The surface this binder covers is a shallow, mostly greasy patch, built from the ends of helices, a short stretch of strand and the loops between them. Small and hydrophobic residues dominate it, with a few polar and charged ones among them. It belongs to a DUF3368 domain-containing protein from an unclassified Candidatus Aminicenantes bacterium, and the binder is a nanobody, a single antibody domain that reaches its target mainly through three loops, CDR1, CDR2 and CDR3.

Target sequence: MPRTSDIVLDTCVISNFAHGGALAVLEGLPYAKIHITDIVSLEITRGIQCGRALLEAVPQAVRAGWLRQTGLKAGREKALFEALSGSCGLGEASSLAVAKARRFILASDDRMARTEAAGLGIRLTGTLGILAGAVRSGVCDPGAADTYLARMIEAGFFSPARSVREVLGDSL

Starting nanobody: QVQLVESGGGLVQPRGSLRLSCAASGFKRKFFRMSWYRQAPGKEREMVSTIKILGGIINYSDSVKGRFTISRDNAKNTVYLHMNSLKPEDTAVYYCNALLFGGRPWGQGTQVTVSS

Folding the sequences together gives this model.
Amino acid sequence: MPRTSDIVLDTCVISNFAHGGALAVLEGLPYAKIHITDIVSLEITRGIQCGRALLEAVPQAVRAGWLRQTGLKAGREKALFEALSGSCGLGEASSLAVAKARRFILASDDRMARTEAAGLGIRLTGTLGILAGAVRSGVCDPGAADTYLARMIEAGFFSPARSVREVLGDSL
Amino acid sequence: QVQLVESGGGLVQPRGSLRLSCAASGFKRKFFRMSWYRQAPGKEREMVSTIKILGGIINYSDSVKGRFTISRDNAKNTVYLHMNSLKPEDTAVYYCNALLFGGRPWGQGTQVTVSS
Repeated sequence: MPRTSDIVLDTCVISNFAHGGALAVLEGLPYAKIHITDIVSLEITRGIQCGRALLEAVPQAVRAGWLRQTGLKAGREKALFEALSGSCGLGEASSLAVAKARRFILASDDRMARTEAAGLGIRLTGTLGILAGAVRSGVCDPGAADTYLARMIEAGFFSPARSVREVLGDSL
Repeated sequence: QVQLVESGGGLVQPRGSLRLSCAASGFKRKFFRMSWYRQAPGKEREMVSTIKILGGIINYSDSVKGRFTISRDNAKNTVYLHMNSLKPEDTAVYYCNALLFGGRPWGQGTQVTVSS
């Protein structure tokens, strides 16, 4: 059996999955637990209040129990958060701090957050990486993954690829 | 069409045990996750336990951890919830839920009542 890990998602990645109608894909992947921080949750709430209604799927996932919301622990996590918040947005800094302290995979698409993660030795993925993993593991087919990605791009995701199939071809 | 049928509910004394079953039928696509939820009167439905088919990953809510065990019979497409050390707070309708491509079907529920 492959070793399982927890994952924490920053605001942009969880938002992409909500906008793409693809939270079921994320839920089905073989992560041990799937997390967002309290700060990411607050940023989602602010997006809902600004009219981004599809983000309502995020608090619904928390109530359903498969998406875990967590606060920063005192000590190391808060110290890491403070240090990182000088170079990253608050949702990203909180996600990085949790990922480092608790040894979770980080899902982020932001260049600065990914650079910080690499420097901290954090295992990284992102929106495309999660979608490609879902196709490789059989959680969704390539056509469905491309449909989800197209919706994410329409909603504002600045994707490095136009299709998941392009990424699969590079990895096979 | 997918059907989930729960069974095994009933009346039990505190510290007693029950085993719930959820049998799945009528599906043409693979399941990715099977879960137990419960809803007590006047409360929101809450997750109790889940098992992901890929990787065999199991999770429990904090309120049942150490007392309840989820298991799966691969041959029968059946998921079980073994409930031990039952408390009056466990009184609820217990629902089976699945995640599959194209849907999240629910069972009709089975009543569990722990006498006070």

Residues are numbered straight along each chain, not by an antibody scheme. On the target, the helices contribute A24, V25, E27, G28, A64, S137 and Y148; the strands K33 and I34; the loops T4, L29, P30, Y31, A32, W66, G138, V139 and C140. E27 is the patch's only acidic residue. Everything here is computed: the structures are models, and shifts in binding are judged by how a structure predictor rates the interface, with no laboratory measurement behind them. Each candidate is compared with the reference, the best design so far. The first reference is the starting nanobody, for which the model settles on no reliable placement.

The first candidate carries F101L, in CDR3. Without a trustworthy starting pose, we can't say what F101 touches. It is a large aromatic side chain, and leucine is smaller but still greasy. Predicted affinity rises, and L101 joins the reference. In the new model, L101 rests against the target's C140. A plausible reading is that a compact hydrophobic side chain suits this spot better than a bulky ring.

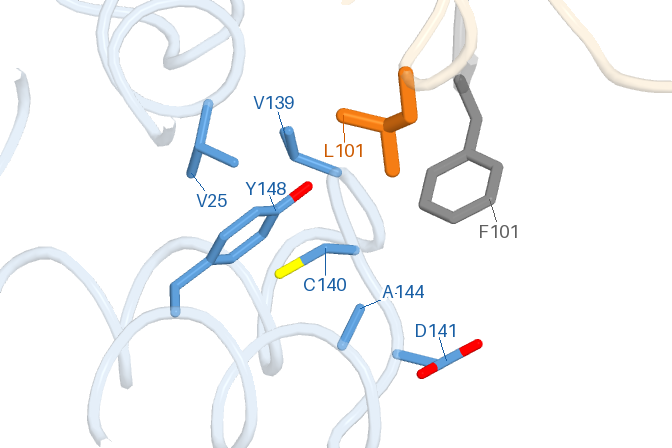
Close-up of F101L near target residues V25, V139, C140 and Y148, with the old side chain in gray, the new one in orange and the target in blue. In every panel, a dashed line is a polar contact in that particular model; only those that persist from model to model count as bonds in the text.

The second candidate makes two mutations, I57T in CDR2 and L99F in CDR3. In the reference, I57 lies against the target's T4, P30 and A32, while L99 sits on A24 and E27. Predicted affinity falls sharply, and the reference stands. The model no longer places the binder reliably, so there are no new contacts to read. Threonine is more polar than isoleucine and phenylalanine is bulkier than leucine; either could be at fault, and this pair can't tell us which.

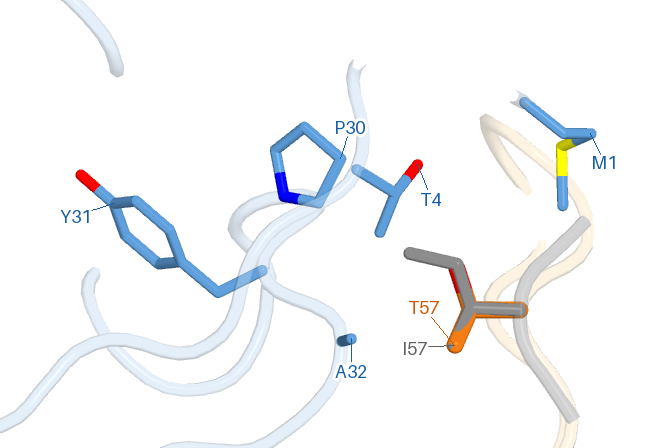
Close-up of I57T, laid onto the earlier design's pose, beside target residues T4, P30, Y31 and A32.

Now R33K, in CDR1. R33 lies along the target's E27 and forms a salt bridge with it. Swapping one positive side chain for another improves predicted binding, and K33 is carried forward. K33 keeps both the packing and the salt bridge. Elsewhere, L101 gains the target's A24 and V25, while the binder's R104 lets go of A24. The retained charge explains why the bridge survives; the contacts don't settle why lysine does better than arginine.

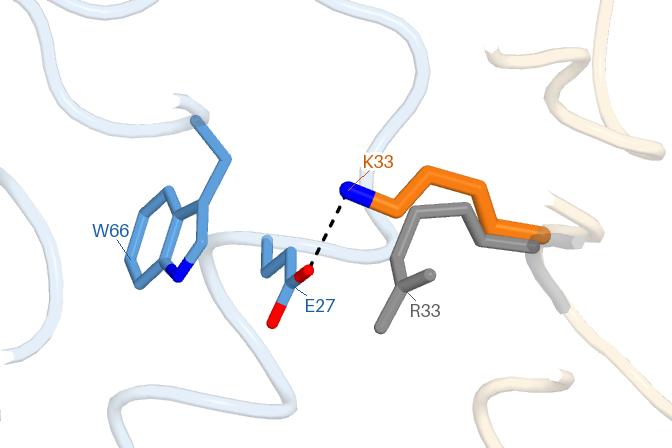
Close-up of R33K with target residues E27 and W66.

I53L is a quiet swap in CDR2, one greasy side chain for another of equal size. I53 has no lasting contact with the target. Predicted binding is unchanged, so the reference keeps I53. L53 doesn't find a contact either, which probably explains the indifference.

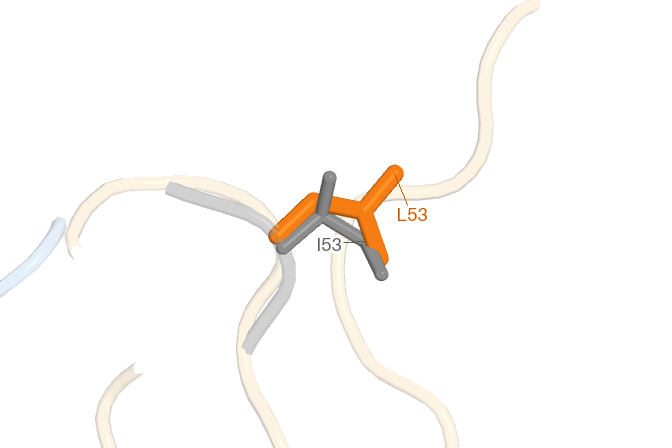
Close-up of I53L, where no target residue is near enough to be drawn.

L99Y returns to CDR3. In the current reference, L99 packs against the target's E27. Tyrosine brings an aromatic ring and a hydroxyl group. Predicted binding is greatly reduced, and L99 stays. The model loses its reliable placement altogether, so Y99 can't be assigned any contact. The likeliest reason is size: the ring may be too bulky for the space that leucine fills.

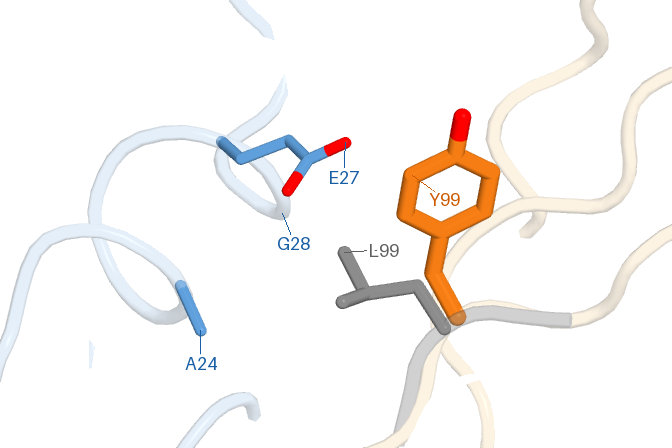
Close-up of L99Y with target residues A24, E27 and G28.

The next candidate, L101V, trims the residue introduced at the outset. L101 now touches the target's A24, V25, V139 and C140, and valine is one carbon shorter. Predicted affinity falls, and L101 is kept. V101 has only a faint contact with V139. The smaller side chain probably can't fill the space between these residues.

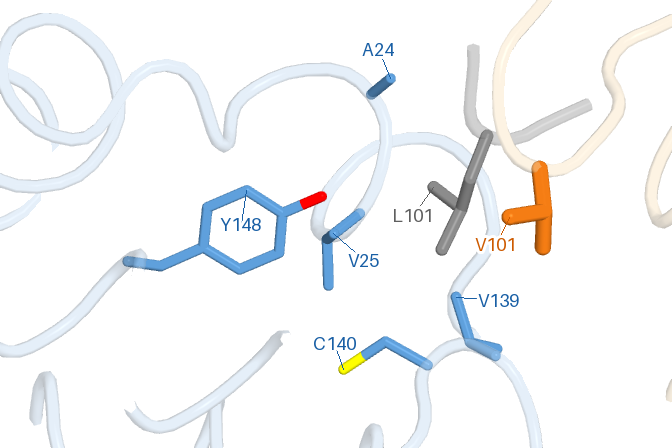
Close-up of L101V with target residues A24, V25, V139, C140 and Y148.

With I57L, we go back to CDR2, this time with a single mutation. I57 covers the target's T4, P30 and A32. Leucine has the same size and greasiness but branches farther from the backbone. The swap reduces predicted binding, and I57 remains. L57 holds T4 and P30 but loses A32, even as the neighboring L54 picks up S137. Since bulk and polarity barely change, the shape of the side chain is the probable difference.

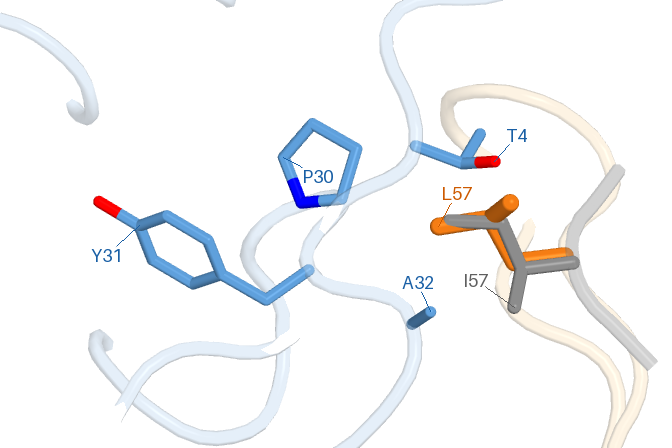
Close-up of I57L with target residues T4, P30, Y31 and A32.

F32L sits in CDR1, where F32 leans on the target's V139. As at position 101, an aromatic ring gives way to leucine. Predicted affinity rises, and L32 enters the reference. It keeps V139 and adds G28. The smaller side chain may simply settle more closely onto this part of the surface.

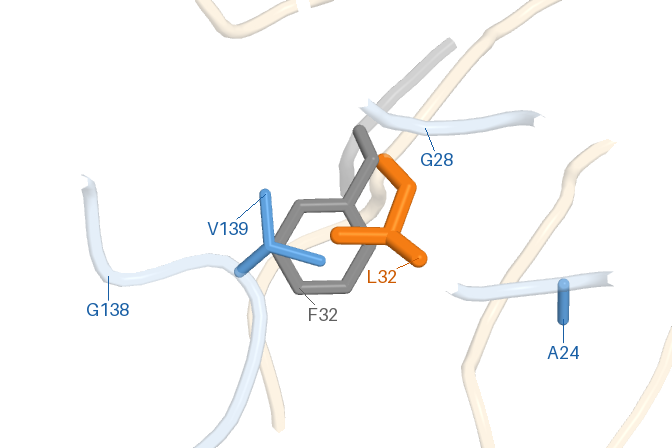
Close-up of F32L with target residues A24, G28, G138 and V139.

L101F puts the original phenylalanine back, now in an improved setting. L101 touches the target's A24, V25 and C140. Predicted affinity falls, so leucine stays. F101 still meets C140 and reaches A144, but gives up A24 and V25. The larger ring is probably too big to nestle where leucine does.

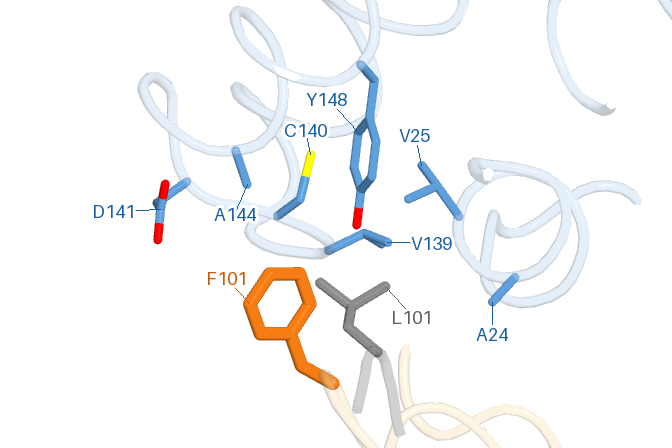
Close-up of L101F with target residues A24, V25, C140, A144 and Y148.

In I57M, a branched side chain is exchanged for a long, flexible one. I57 packs on the target's T4 and P30 in this reference. The outcome is another drop in predicted binding, and I57 holds its place. M57 keeps T4 and trades P30 for A32, while the binder's L54 shifts from P30 to V139. Contact is rearranged rather than lost, so a likely cost is the flexibility of methionine, which has to be pinned down on binding.

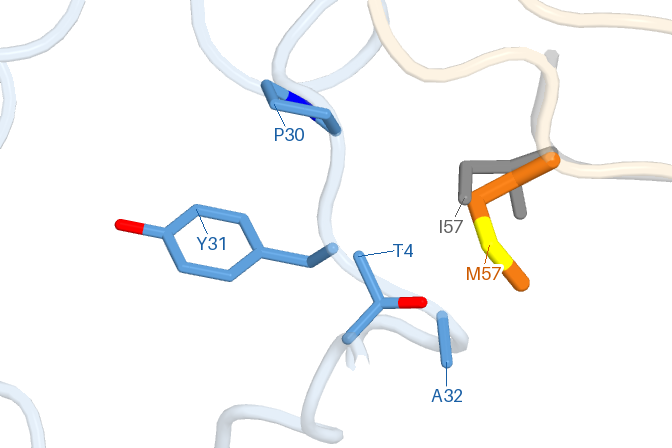
Close-up of I57M with target residues T4, P30, Y31 and A32.

L32G strips the side chain from a position that packs on the target's G28 and V139. Predicted binding is reduced, and L32 stays. G32 has no steady contact. The neighboring F31 moves onto G28 and V139, but L101 loses V25. The simplest inference is that F31 doesn't fully make up for the missing hydrophobic side chain.

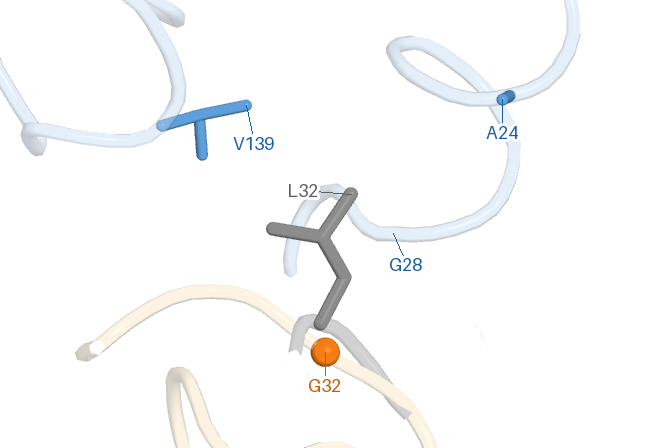
Close-up of L32G with target residues A24, G28 and V139.

K52Y tests a polar contact in CDR2. The side chain of K52 hydrogen-bonds to the target's backbone at E27, L29 and Y31. Tyrosine can also hydrogen-bond, but it is aromatic and uncharged. Predicted affinity falls steeply, and K52 is retained. No dependable pose remains to show what Y52 does. Losing lysine's charged, hydrogen-bonding end is the probable cause.

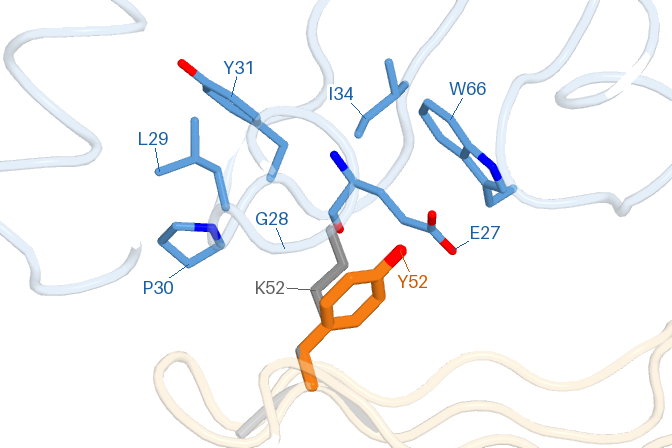
Close-up of K52Y, laid onto the earlier design's pose, with target residues E27, L29, Y31 and W66.

The next candidate pairs K33R with L99Y. K33 packs on the target's E27 and bridges to it; L99 packs on the same residue. Predicted binding is greatly reduced, the reference is untouched, and the model again offers no reliable placement. Y99 alone had a similarly large effect, so its bulk may be enough to account for this one. What R33 adds to the damage, if anything, can't be separated.

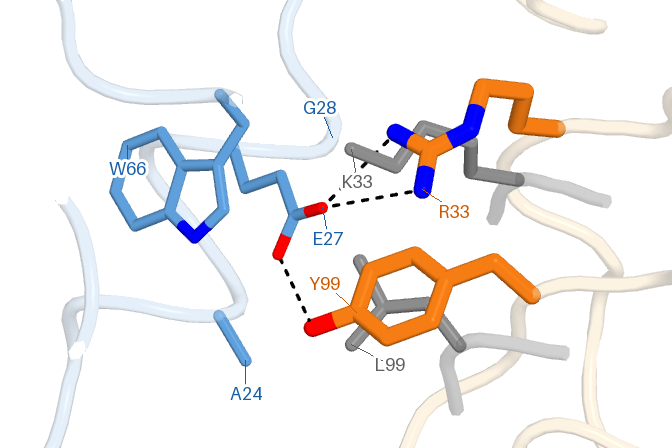
Close-up of K33R and L99Y with target residues A24, E27, G28 and W66.

L100M lies between two CDR3 residues that do touch the target, yet L100 itself has no steady contact. Methionine is similar in size and also hydrophobic. Predicted affinity holds level, and the reference keeps L100. M100 makes no steady contact either, which fits a side chain that plays little direct part in the interface.

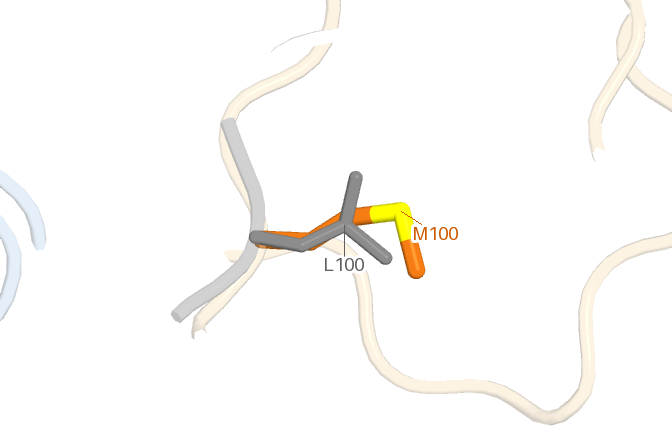
Close-up of L100M, where no target residue is near enough to be drawn.

K33F and K52I come together, replacing two lysines with greasy side chains. K33 holds its salt bridge to the target's E27, and K52 its hydrogen bonds to the backbone of E27, L29 and Y31. Predicted binding collapses, and both lysines stay. The model can't place this binder with any assurance. Removing two positive charges beside an acidic residue is a likely reason, though the pair doesn't show how much each loss costs.

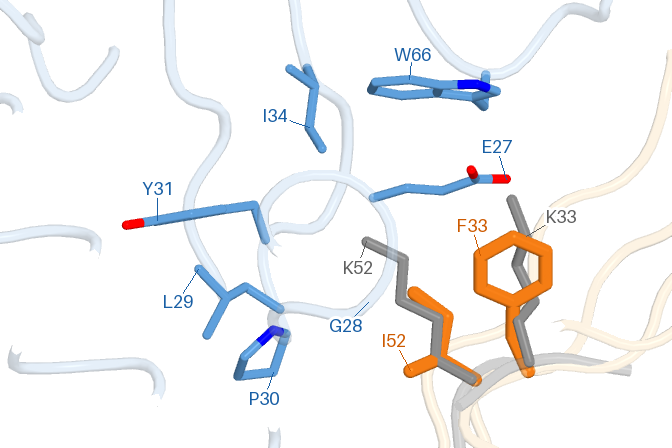
Close-up of K33F and K52I, laid onto the earlier design's pose, with target residues E27, L29, Y31 and W66.

L54V and I57V, both in CDR2, arrive as a pair. L54 packs on the target's P30, and I57 on T4 and P30. Each becomes valine, smaller but still hydrophobic. Predicted affinity rises, and both valines join the reference. V54 keeps P30 and adds V139; V57 keeps T4 and P30. Two compact side chains may fit this surface more snugly, but the gain belongs to the pair, since neither mutation is tried alone.

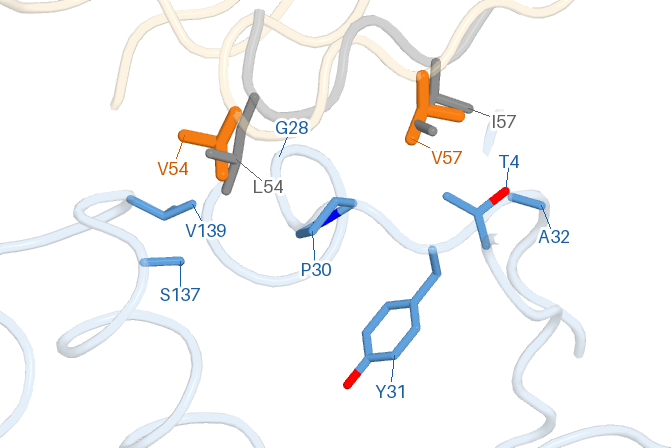
Close-up of L54V and I57V with target residues T4, P30, A32, S137 and V139.

L32T revisits CDR1. L32 packs on the target's V139, and threonine is shorter and carries a hydroxyl group. Predicted affinity falls, and leucine stays. T32 still touches V139, so the contact survives in name; a more polar side chain is probably a poorer partner for a greasy valine.

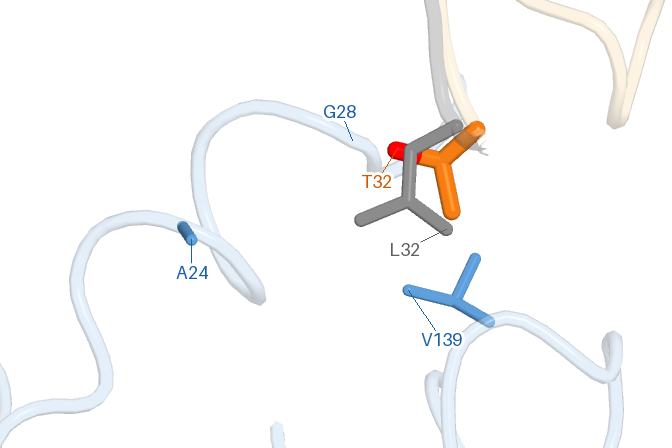
Close-up of L32T with target residues A24, G28 and V139.

K30P, also in CDR1, replaces a long charged side chain with a compact, rigid one. K30 only grazes the target's G138. Predicted binding is unchanged, and K30 remains in the reference. The new proline has no steady contact, and so slight a touch was probably worth little.

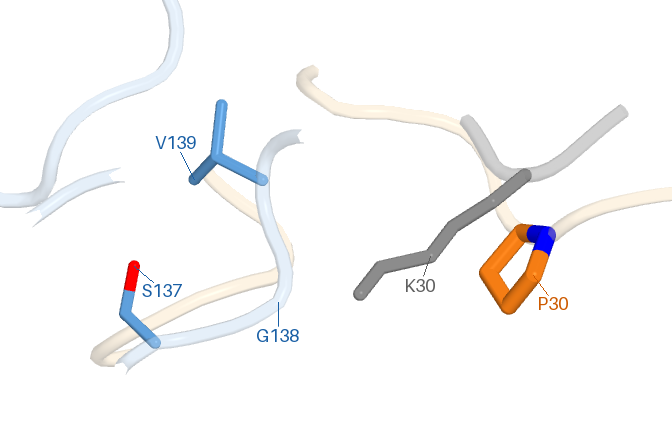
Close-up of K30P with target residues S137, G138 and V139.

The best design overall is therefore the reference that gained V54 and V57, which also carries K33, L32 and L101. Its predicted binding is far better than the starting nanobody's, and the model now places it with confidence.

Final nanobody: QVQLVESGGGLVQPRGSLRLSCAASGFKRKFLKMSWYRQAPGKEREMVSTIKIVGGVINYSDSVKGRFTISRDNAKNTVYLHMNSLKPEDTAVYYCNALLLGGRPWGQGTQVTVSS

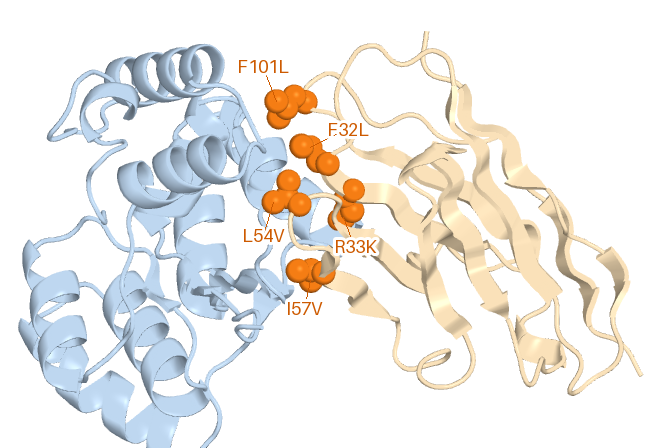
The whole final complex, with the target in pale blue, the binder in pale orange and the side chains that differ from the start as orange spheres.

So what does this target want from a binder? The predictions favor positive charge around the target's E27. K33 bridges to it, as does R104, which is never varied, and lysine is preferred to arginine at 33. K52 matters through its hydrogen bonds to the target's backbone: tyrosine there is very costly, and isoleucine fails too, though only alongside K33F. N59 makes a similar bond to the backbone of A32, but is also untested.

Around those polar anchors, the predictions favor fitted, medium-sized hydrophobic side chains. Position 101 wants leucine, with valine too small and phenylalanine too large. Position 32 also prefers leucine, over phenylalanine, glycine and threonine. Position 99 should stay leucine: tyrosine is very costly, and phenylalanine fails in company with I57T. At 57, against T4 and P30, isoleucine beats leucine and methionine, and valine does well together with V54; threonine is doubtful, having been tried only with L99F.

What to avoid, then, is aromatic bulk at 32, 99 and 101, and the loss of lysine at 52. Positions 30, 53 and 100 tolerate the single swap tried at each, so they look like freer places to adjust other properties.